Nanobody variants against a Curvibacter DUF3240 protein

The target was a DUF3240 domain-containing protein from Curvibacter, with this sequence: MSPVHLEPSMCLLTLSLPQALEETLLDALQALSEHPGPYTVLQGQSLGAGVDLPSAMEQVRGRARRTLVLTVLAQSTVPALIQALQASVPHPDISWWTAPLLQHGRLA

Its site combined a helical surface rich in alanine and leucine with nearby strand residues and loops bearing charged and polar side chains. The binder was a nanobody (VHH) of 116 residues, which started as: QLQLVESGGGLVQAGGSMRLSCAASGSIKDLNMGWHRQAPGKQRELVAAIIATMPTYDDSVKGRFTISRDNTKNTVYLQMNSLKVEDTAVYYCARFVFNAFKDPYWGQGTQVTVSS

Modelled complex:
């Protein structure tokens, strides 16, 4: 017996971006929905081939300061979110990926 | 809870046109609304949406489909022109948010069949 509604698969969306664009991206995410998120914001560093080093300090250190924004959402809504972000924050150094979730929930 | 009812589907010849309607039971002003479709054996995919007042389209339908809304009638439309056999699917109206704990709300769907 199938459920009477379609159950969405949930995924983890990760956006990786230069730290200087953090507020711009978060503002864009906040503007796209009346009940966005939650978003978890992490700061870190990236190195290796293909990593842009936009500031003098980053060029000296060989590491880029990056922001990761993590959020869980229905997989079916990801294309709409990404297209809206591409229209509002079309920056080549912002990348994204998804990972499927087996389960998710709240403890209370 | 917002109720969504799709209508306007049916059988159409390739190259033809069709307009789908999604009537909502309450105000859709400021809501993110859109259309997805699901062909047999395939996953549901985005067709078009209005997100923060901006229309967005899957590449497969750009230039052929137009999404619009009439907030006074609480209705979202999908005008489909130059239909292809590949557009055959059940079309679902959705209200959705980008939130970890709120699923999109879907209508029951309307069948669109494009014959060659």
């Amino acid at each position: 017996m199938s459920p009477v509604h379609l159950e969405p698969s949930m995924c983890l969306l990760t956006l990786s971006l230069p730290q200087a664009l953090e507020e711009t991206l978060l503002d864009a995410l906040q503007a796209l929905s009346e009940h966005p998120g939650p978003y978890t914001v992490l700061q870190g560093q990236s190195l290796g081939a293909g990593v842009d080093l936009p500031s003098a300090m980053e060029q000296v250190r060989g590491r880029a300061r990056r922001t990761l924004v993590l959020t869980v959402l229905a997989q079916s809504t990801v294309p709409a979110l990404i297209q809206a972000l591409q229209a509002s924050v079309p920056h080549p150094d912002i990348s994204w990926w998804t990972a499927p979730l087996l389960q998710h929930g709240r403890l209370a | 809870q917002l109720q969504l009812v799709e209508s306007g589907g049916g059988l159409v010849q390739a190259g033809g046109s069709m307009r789908l309607s999604c009537a909502a039971s309450g105000s859709i002003k400021d809501l993110n609304m859109g259309w997805h479709r699901q062909a047999p054996g395939k996953q549901r995919e985005l067709v078009a949406a209005i997100i923060a007042t901006m229309p967005t389209y899957d590449d497969s339908v750009k230039g052929r489909f137009t999404i619009s809304r009439d907030n006074t009638k609480n209705t979202v439309y999908l005008q489909m022109n130059s239909l292809k056999v590949e557009d055959t699917a059940v079309y679902y109206c959705a209200r959705f948010v980008f939130n970890a704990f709120k699923d999109p709300y879907w209508g029951q769907g309307t069948q669109v069949t494009v014959s060659s």

All structures and binding outcomes here were computational estimates, and none was measured. Numbering runs sequentially along each chain and follows no antibody scheme.

In the starting model, the binder's CDR2 lay against target Leu32 and the helix carrying Gln83, Ala84 and Ala87. CDR3 reached from the earlier part of that helix to the target loop spanning Glu34 to Pro38. Each round made one swap in the current lead, meaning the best design up to that point, and was judged against it.

Round 1 made F101I in CDR3 and gave a far poorer predicted binder than the start. The binder's Phe101 had rested against target Pro38 and Arg106, both plausible partners for a flat aromatic ring. The isoleucine variant could not be placed reliably on the target, so its contacts were unknown. A shorter, branched side chain may have been unable to cover the same surface.

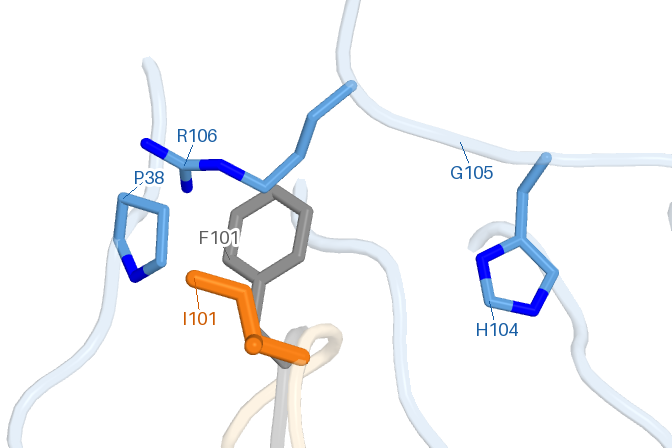
F101I near target Pro38, His104, Gly105 and Arg106, with the old side chain in gray, the new one in orange and target residues in blue. Here and below, any dashes link polar atoms that lie close in one sampled model; the discussion ignores those that don't recur across predictions.

In round 2, F98I in CDR3 was far inferior by the score. Binder Phe98 had nestled among target Leu32, Thr77, Ala80 and Leu81, while its backbone formed a hydrogen bond with that of target Gly37. No dependable model of the complex emerged with isoleucine, which suggested that hydrophobic character alone was not enough for this patch.

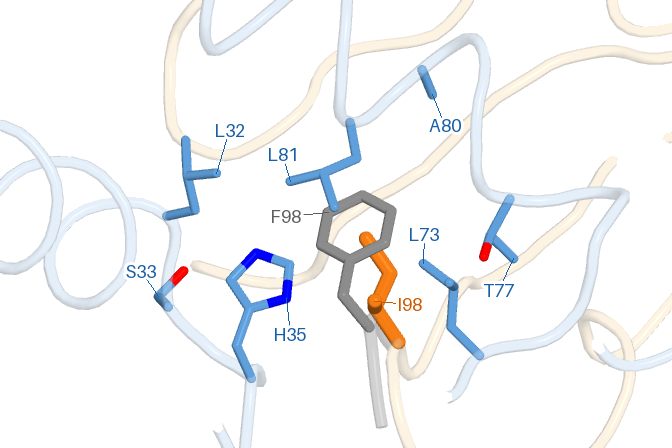
F98I among target Leu32, Leu73, Thr77, Ala80 and Leu81.

F96V, also in CDR3, produced a better predicted binder in round 3 and became the current lead. The phenylalanine had touched target Ala80, whereas the valine sat against target Thr77. Elsewhere, binder Leu46 lost contact with target Pro79 and Ala80, and binder Ala52 with target Leu32. The smaller residue may have let CDR3 settle differently against the helix, though the contacts alone did not explain the gain.

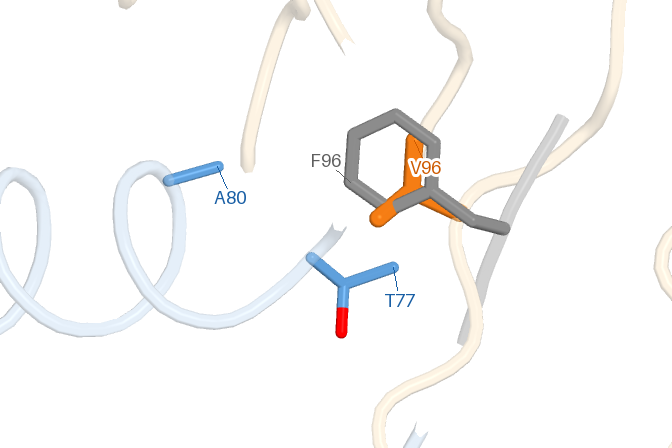
F96V beside target Thr77 and Ala80.

Round 4 tried T56V in CDR2, which came out about level by the score and was not kept. Binder Thr56 lay against target Gln83, and valine reached both Gln83 and Ala80. The two side chains have nearly the same shape, so the threonine hydroxyl appeared to contribute little that a methyl group could not replace.

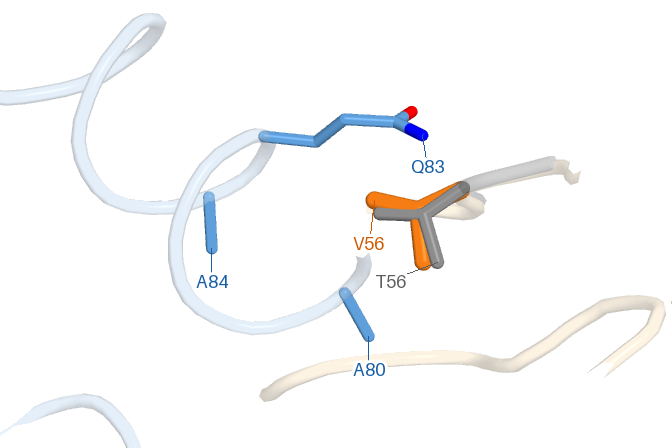
T56V beside target Ala80, Gln83 and Ala84.

With R95K in CDR3, round 5 yielded a far poorer predicted binder. Binder Arg95 had formed a salt bridge with target Glu34, but lysine held no consistent contact with the target. Because the positive charge was preserved, the loss probably reflected arginine's longer reach and its flat guanidinium group, which can offer paired hydrogen bonds to a carboxylate.

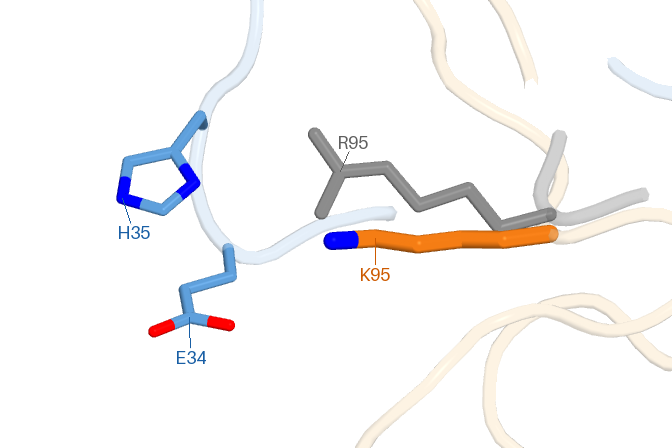
R95K near target Glu34 and His35.

The swap in round 6, F101L, was far inferior by the score. In the current lead, binder Phe101 lay along target His104, Gly105 and Arg106, and the leucine variant had no trustworthy placement. Leucine and isoleucine branch at different points yet fared alike, pointing to a need for the ring's breadth or aromatic character.

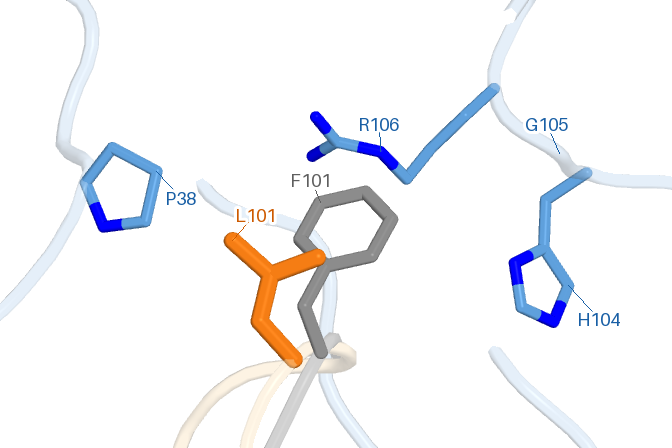
F101L near target Pro38, His104, Gly105 and Arg106.

Round 7 reversed a CDR3 charge with K102E, and the result was superior by the score. Binder Lys102 had simply leaned on target His35. Glutamate kept that contact and added a hydrogen bond to the histidine, plausibly because a carboxylate can accept one from the imidazole ring.

Other contacts shifted as well. Binder Phe101 regained target Pro38, while binder Asn99 lost its hydrogen bonds to the backbone of target His35 and Gly37, and binder Ala100 no longer packed against target Val72. The new hydrogen bond was therefore a likely contributor within a wider adjustment of the loop. The current lead now carried F96V/K102E.

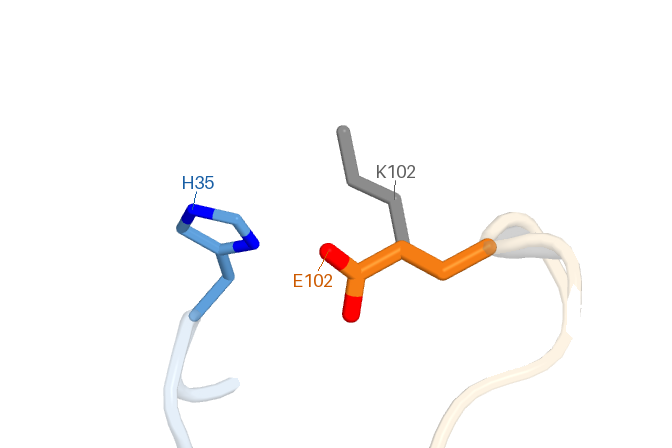
K102E beside target His35.

T56V was tried again in round 8, on this new background, and made no appreciable difference to the score. Threonine and valine both contacted target Ala80 and Gln83. The variant also brought the binder's framework residue Leu46 against target Ala80, without evident benefit, and threonine stayed.

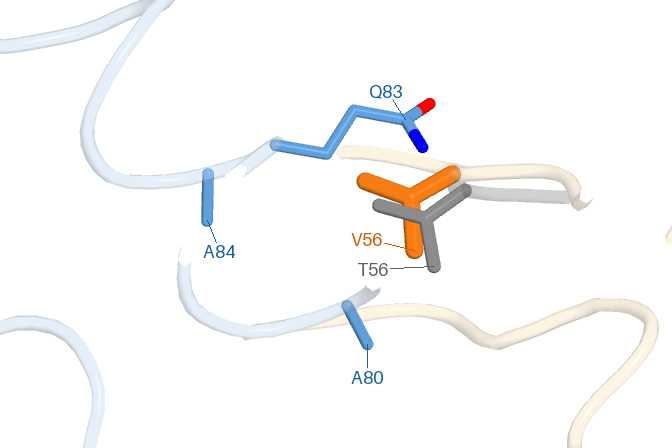
T56V with target Ala80, Gln83 and Ala84.

In round 9, F98M made a far poorer predicted binder. By then the binder's Phe98 sat against target Leu73, Thr77 and Leu81. The methionine variant could not be positioned with confidence. Its side chain is nonpolar but narrow and flexible, and presumably could not stand in for a rigid ring between the two leucines.

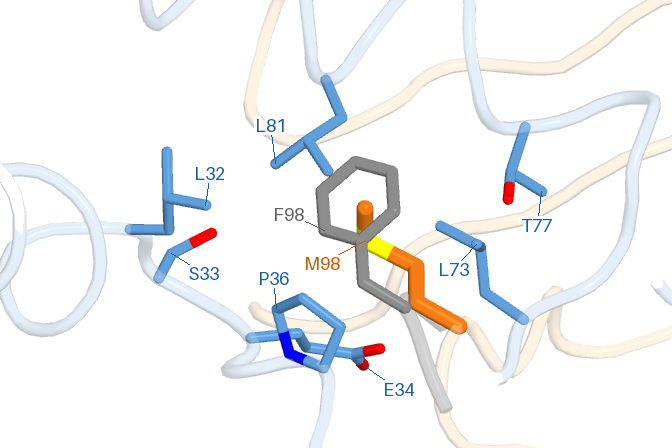
F98M among target Leu32, Pro36, Leu73, Thr77 and Leu81.

Round 10 introduced N99L in CDR3, which proved far inferior by the score. Binder Asn99 only grazed target Met10, His35, Gly37, Val72 and Leu73, and the leucine variant gave no reliable complex. Such light contacts did not account for so large a drop. Asparagine may have supported the shape of the loop, or leucine may have been too bulky and nonpolar so near the target backbone.

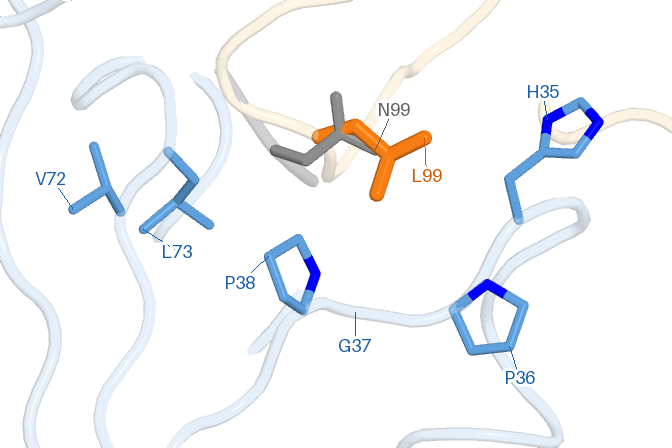
N99L near target His35, Gly37, Val72 and Leu73.

A far poorer predicted binder came from F98G in round 11. The swap removed the whole side chain that had met target Leu73, Thr77 and Leu81, and no convincing bound arrangement was found. Glycine would be expected both to leave that patch uncovered and to make CDR3 more flexible.

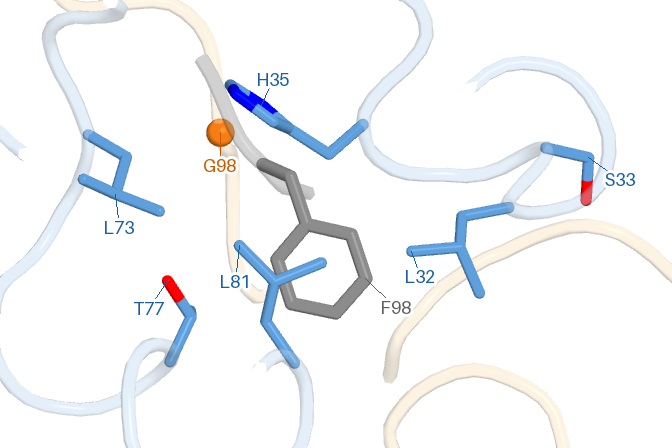
F98G among target Leu32, Leu73, Thr77 and Leu81.

Round 12 placed M54I in CDR2 and gave a better predicted binder. Methionine and isoleucine both lay on target Ala84 and Ala87, but with isoleucine the nearby binder Ala52 recovered its contact with target Leu32. Alanines present a shallow nonpolar surface, which a compact, less flexible side chain may have suited better. The swap was carried forward, making the current lead M54I/F96V/K102E.

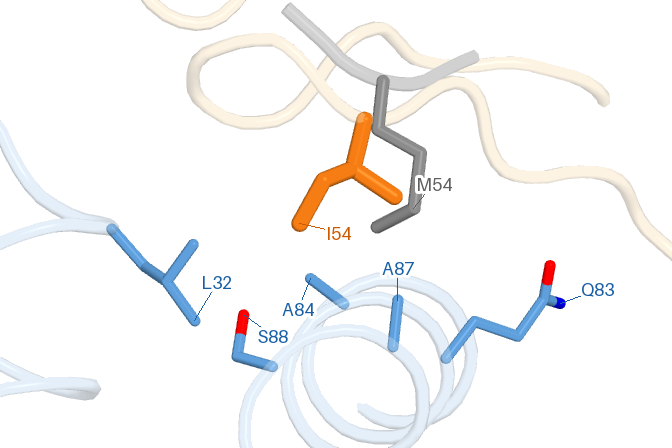
M54I near target Leu32, Gln83, Ala84, Ala87 and Ser88.

N99S, in round 13, was inferior by the score. Binder Asn99 brushed target Met10, His35, Gly37, Val72, Leu73 and Ala74, and the shorter serine kept these faint contacts except those with His35 and Ala74. The drop was smaller than leucine had caused on the earlier lead. A small polar residue thus seemed easier to accommodate, although neither replacement matched asparagine.

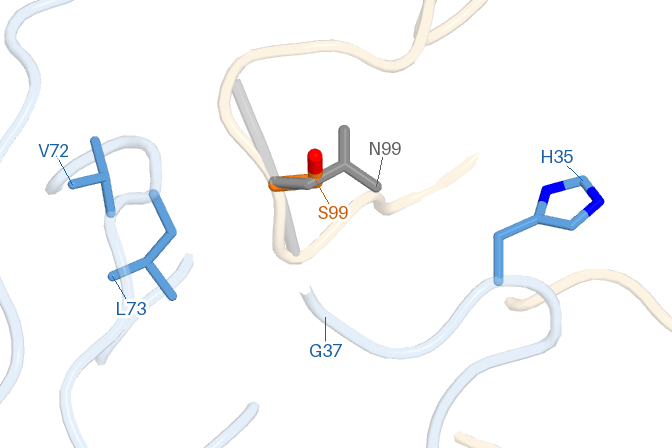
N99S near target His35, Gly37, Val72 and Leu73.

Round 14 tested F98W, and the variant was a far poorer predicted binder. Phenylalanine had fitted against target Leu73, Thr77 and Leu81, whereas tryptophan left the binder's position uncertain. Aromatic character was evidently not sufficient, and the larger indole may have exceeded the available space.

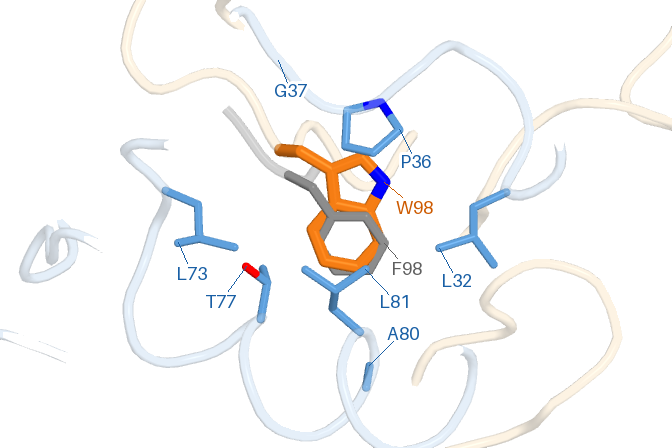
F98W among target Leu32, Gly37, Leu73, Thr77 and Leu81.

F98Y followed in round 15 and was far inferior by the score. It added only a hydroxyl to the ring that contacted target Leu73, Thr77 and Leu81, yet no credible complex was obtained. That group may have clashed or been buried without a hydrogen-bond partner. Together, the swaps at this position suggested a close requirement for the size, shape and nonpolar surface of phenylalanine.

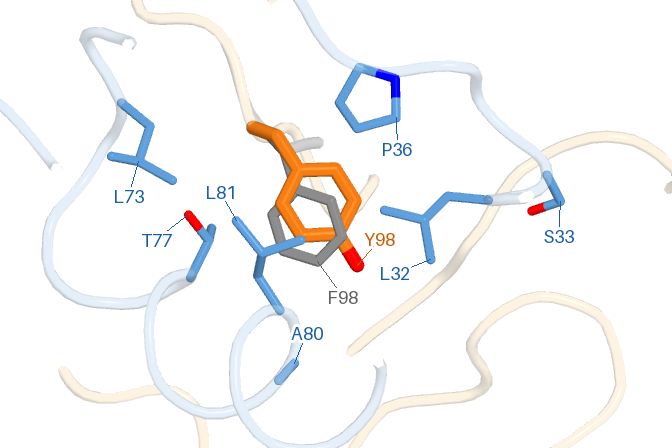
F98Y among target Leu32, Leu73, Thr77, Ala80 and Leu81.

In round 16, L31I in CDR1 gave a comparable predicted binder, and the current lead stood. Both leucine and isoleucine rested against target Glu34. The variant lost the contact between binder Ala52 and target Leu32, as well as the salt bridge from binder Arg95 to target Glu34. The contacts did not explain why this cost so little, and the result cautioned against blaming the R95K outcome on the salt bridge alone.

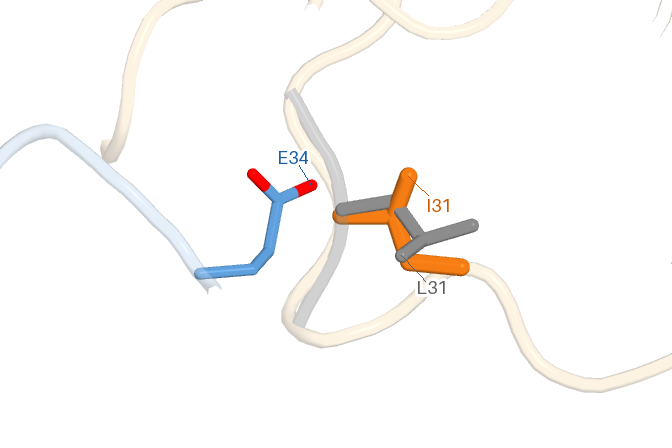
L31I beside target Glu34.

Round 17 made L31M, which left the score essentially unchanged and was not adopted. Methionine only skimmed target Glu34, where leucine had packed against it. This contact appeared to matter little, at least among the similarly sized hydrophobic residues tried.

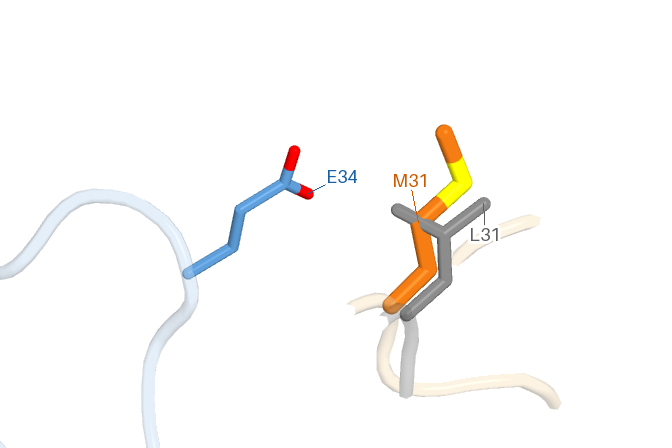
L31M beside target Glu34.

I51V in CDR2 was neither clearly superior nor inferior by the score in round 18, so isoleucine remained. Valine preserved the contacts of binder Ile51 with target Leu32, Ala80 and Ala84. The branched portion common to both side chains apparently supplied most of the useful packing.

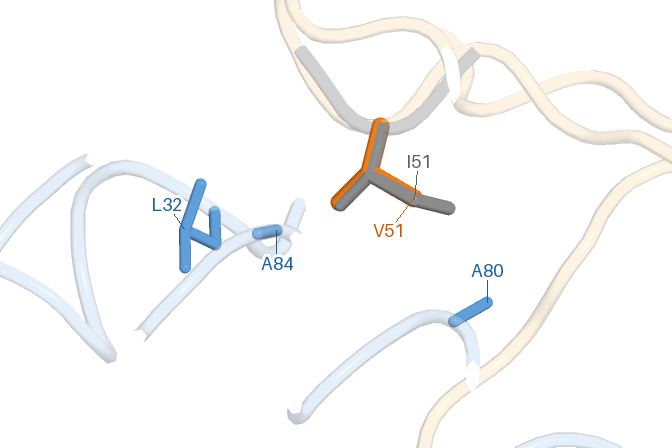
I51V among target Leu32, Ala80 and Ala84.

The best design overall was M54I/F96V/K102E. It was a far better predicted binder than the start, although its interface was modelled with only moderate confidence. Its sequence was: QLQLVESGGGLVQAGGSMRLSCAASGSIKDLNMGWHRQAPGKQRELVAAIIATIPTYDDSVKGRFTISRDNTKNTVYLQMNSLKVEDTAVYYCARVVFNAFEDPYWGQGTQVTVSS

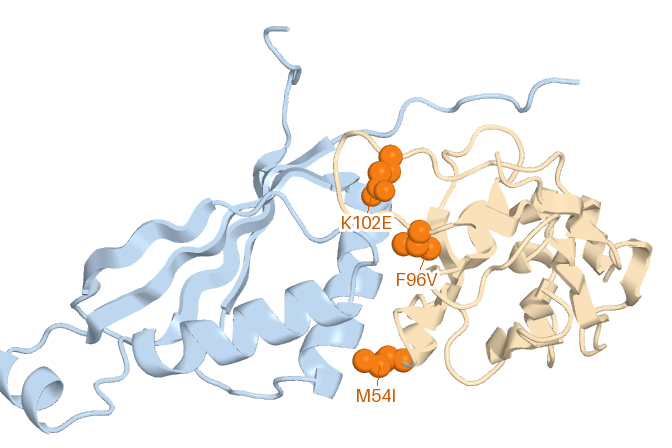
The whole final complex, with the target in pale blue, the binder in pale orange and the M54I/F96V/K102E side chains as orange spheres.

For this target, the predictions favored a binder anchored through CDR3, with Phe98 against target Leu73, Thr77 and Leu81, Phe101 by target Pro38, and Arg95 facing target Glu34. They also favored keeping binder Asn99 despite its light contacts. Valine was preferred to phenylalanine at binder position 96, next to target Thr77, and glutamate to lysine at position 102, where it could hydrogen-bond to target His35.

Along the target's alanine-rich helix, the predictions favored compact, branched CDR2 side chains: isoleucine at 54, isoleucine or valine at 51, and threonine or valine at 56. Binder position 31 accepted leucine, isoleucine or methionine. The changes they weighed against were smaller, more flexible, larger or more polar replacements for Phe98, branched aliphatic residues in place of Phe101, lysine for Arg95, and leucine or serine for Asn99.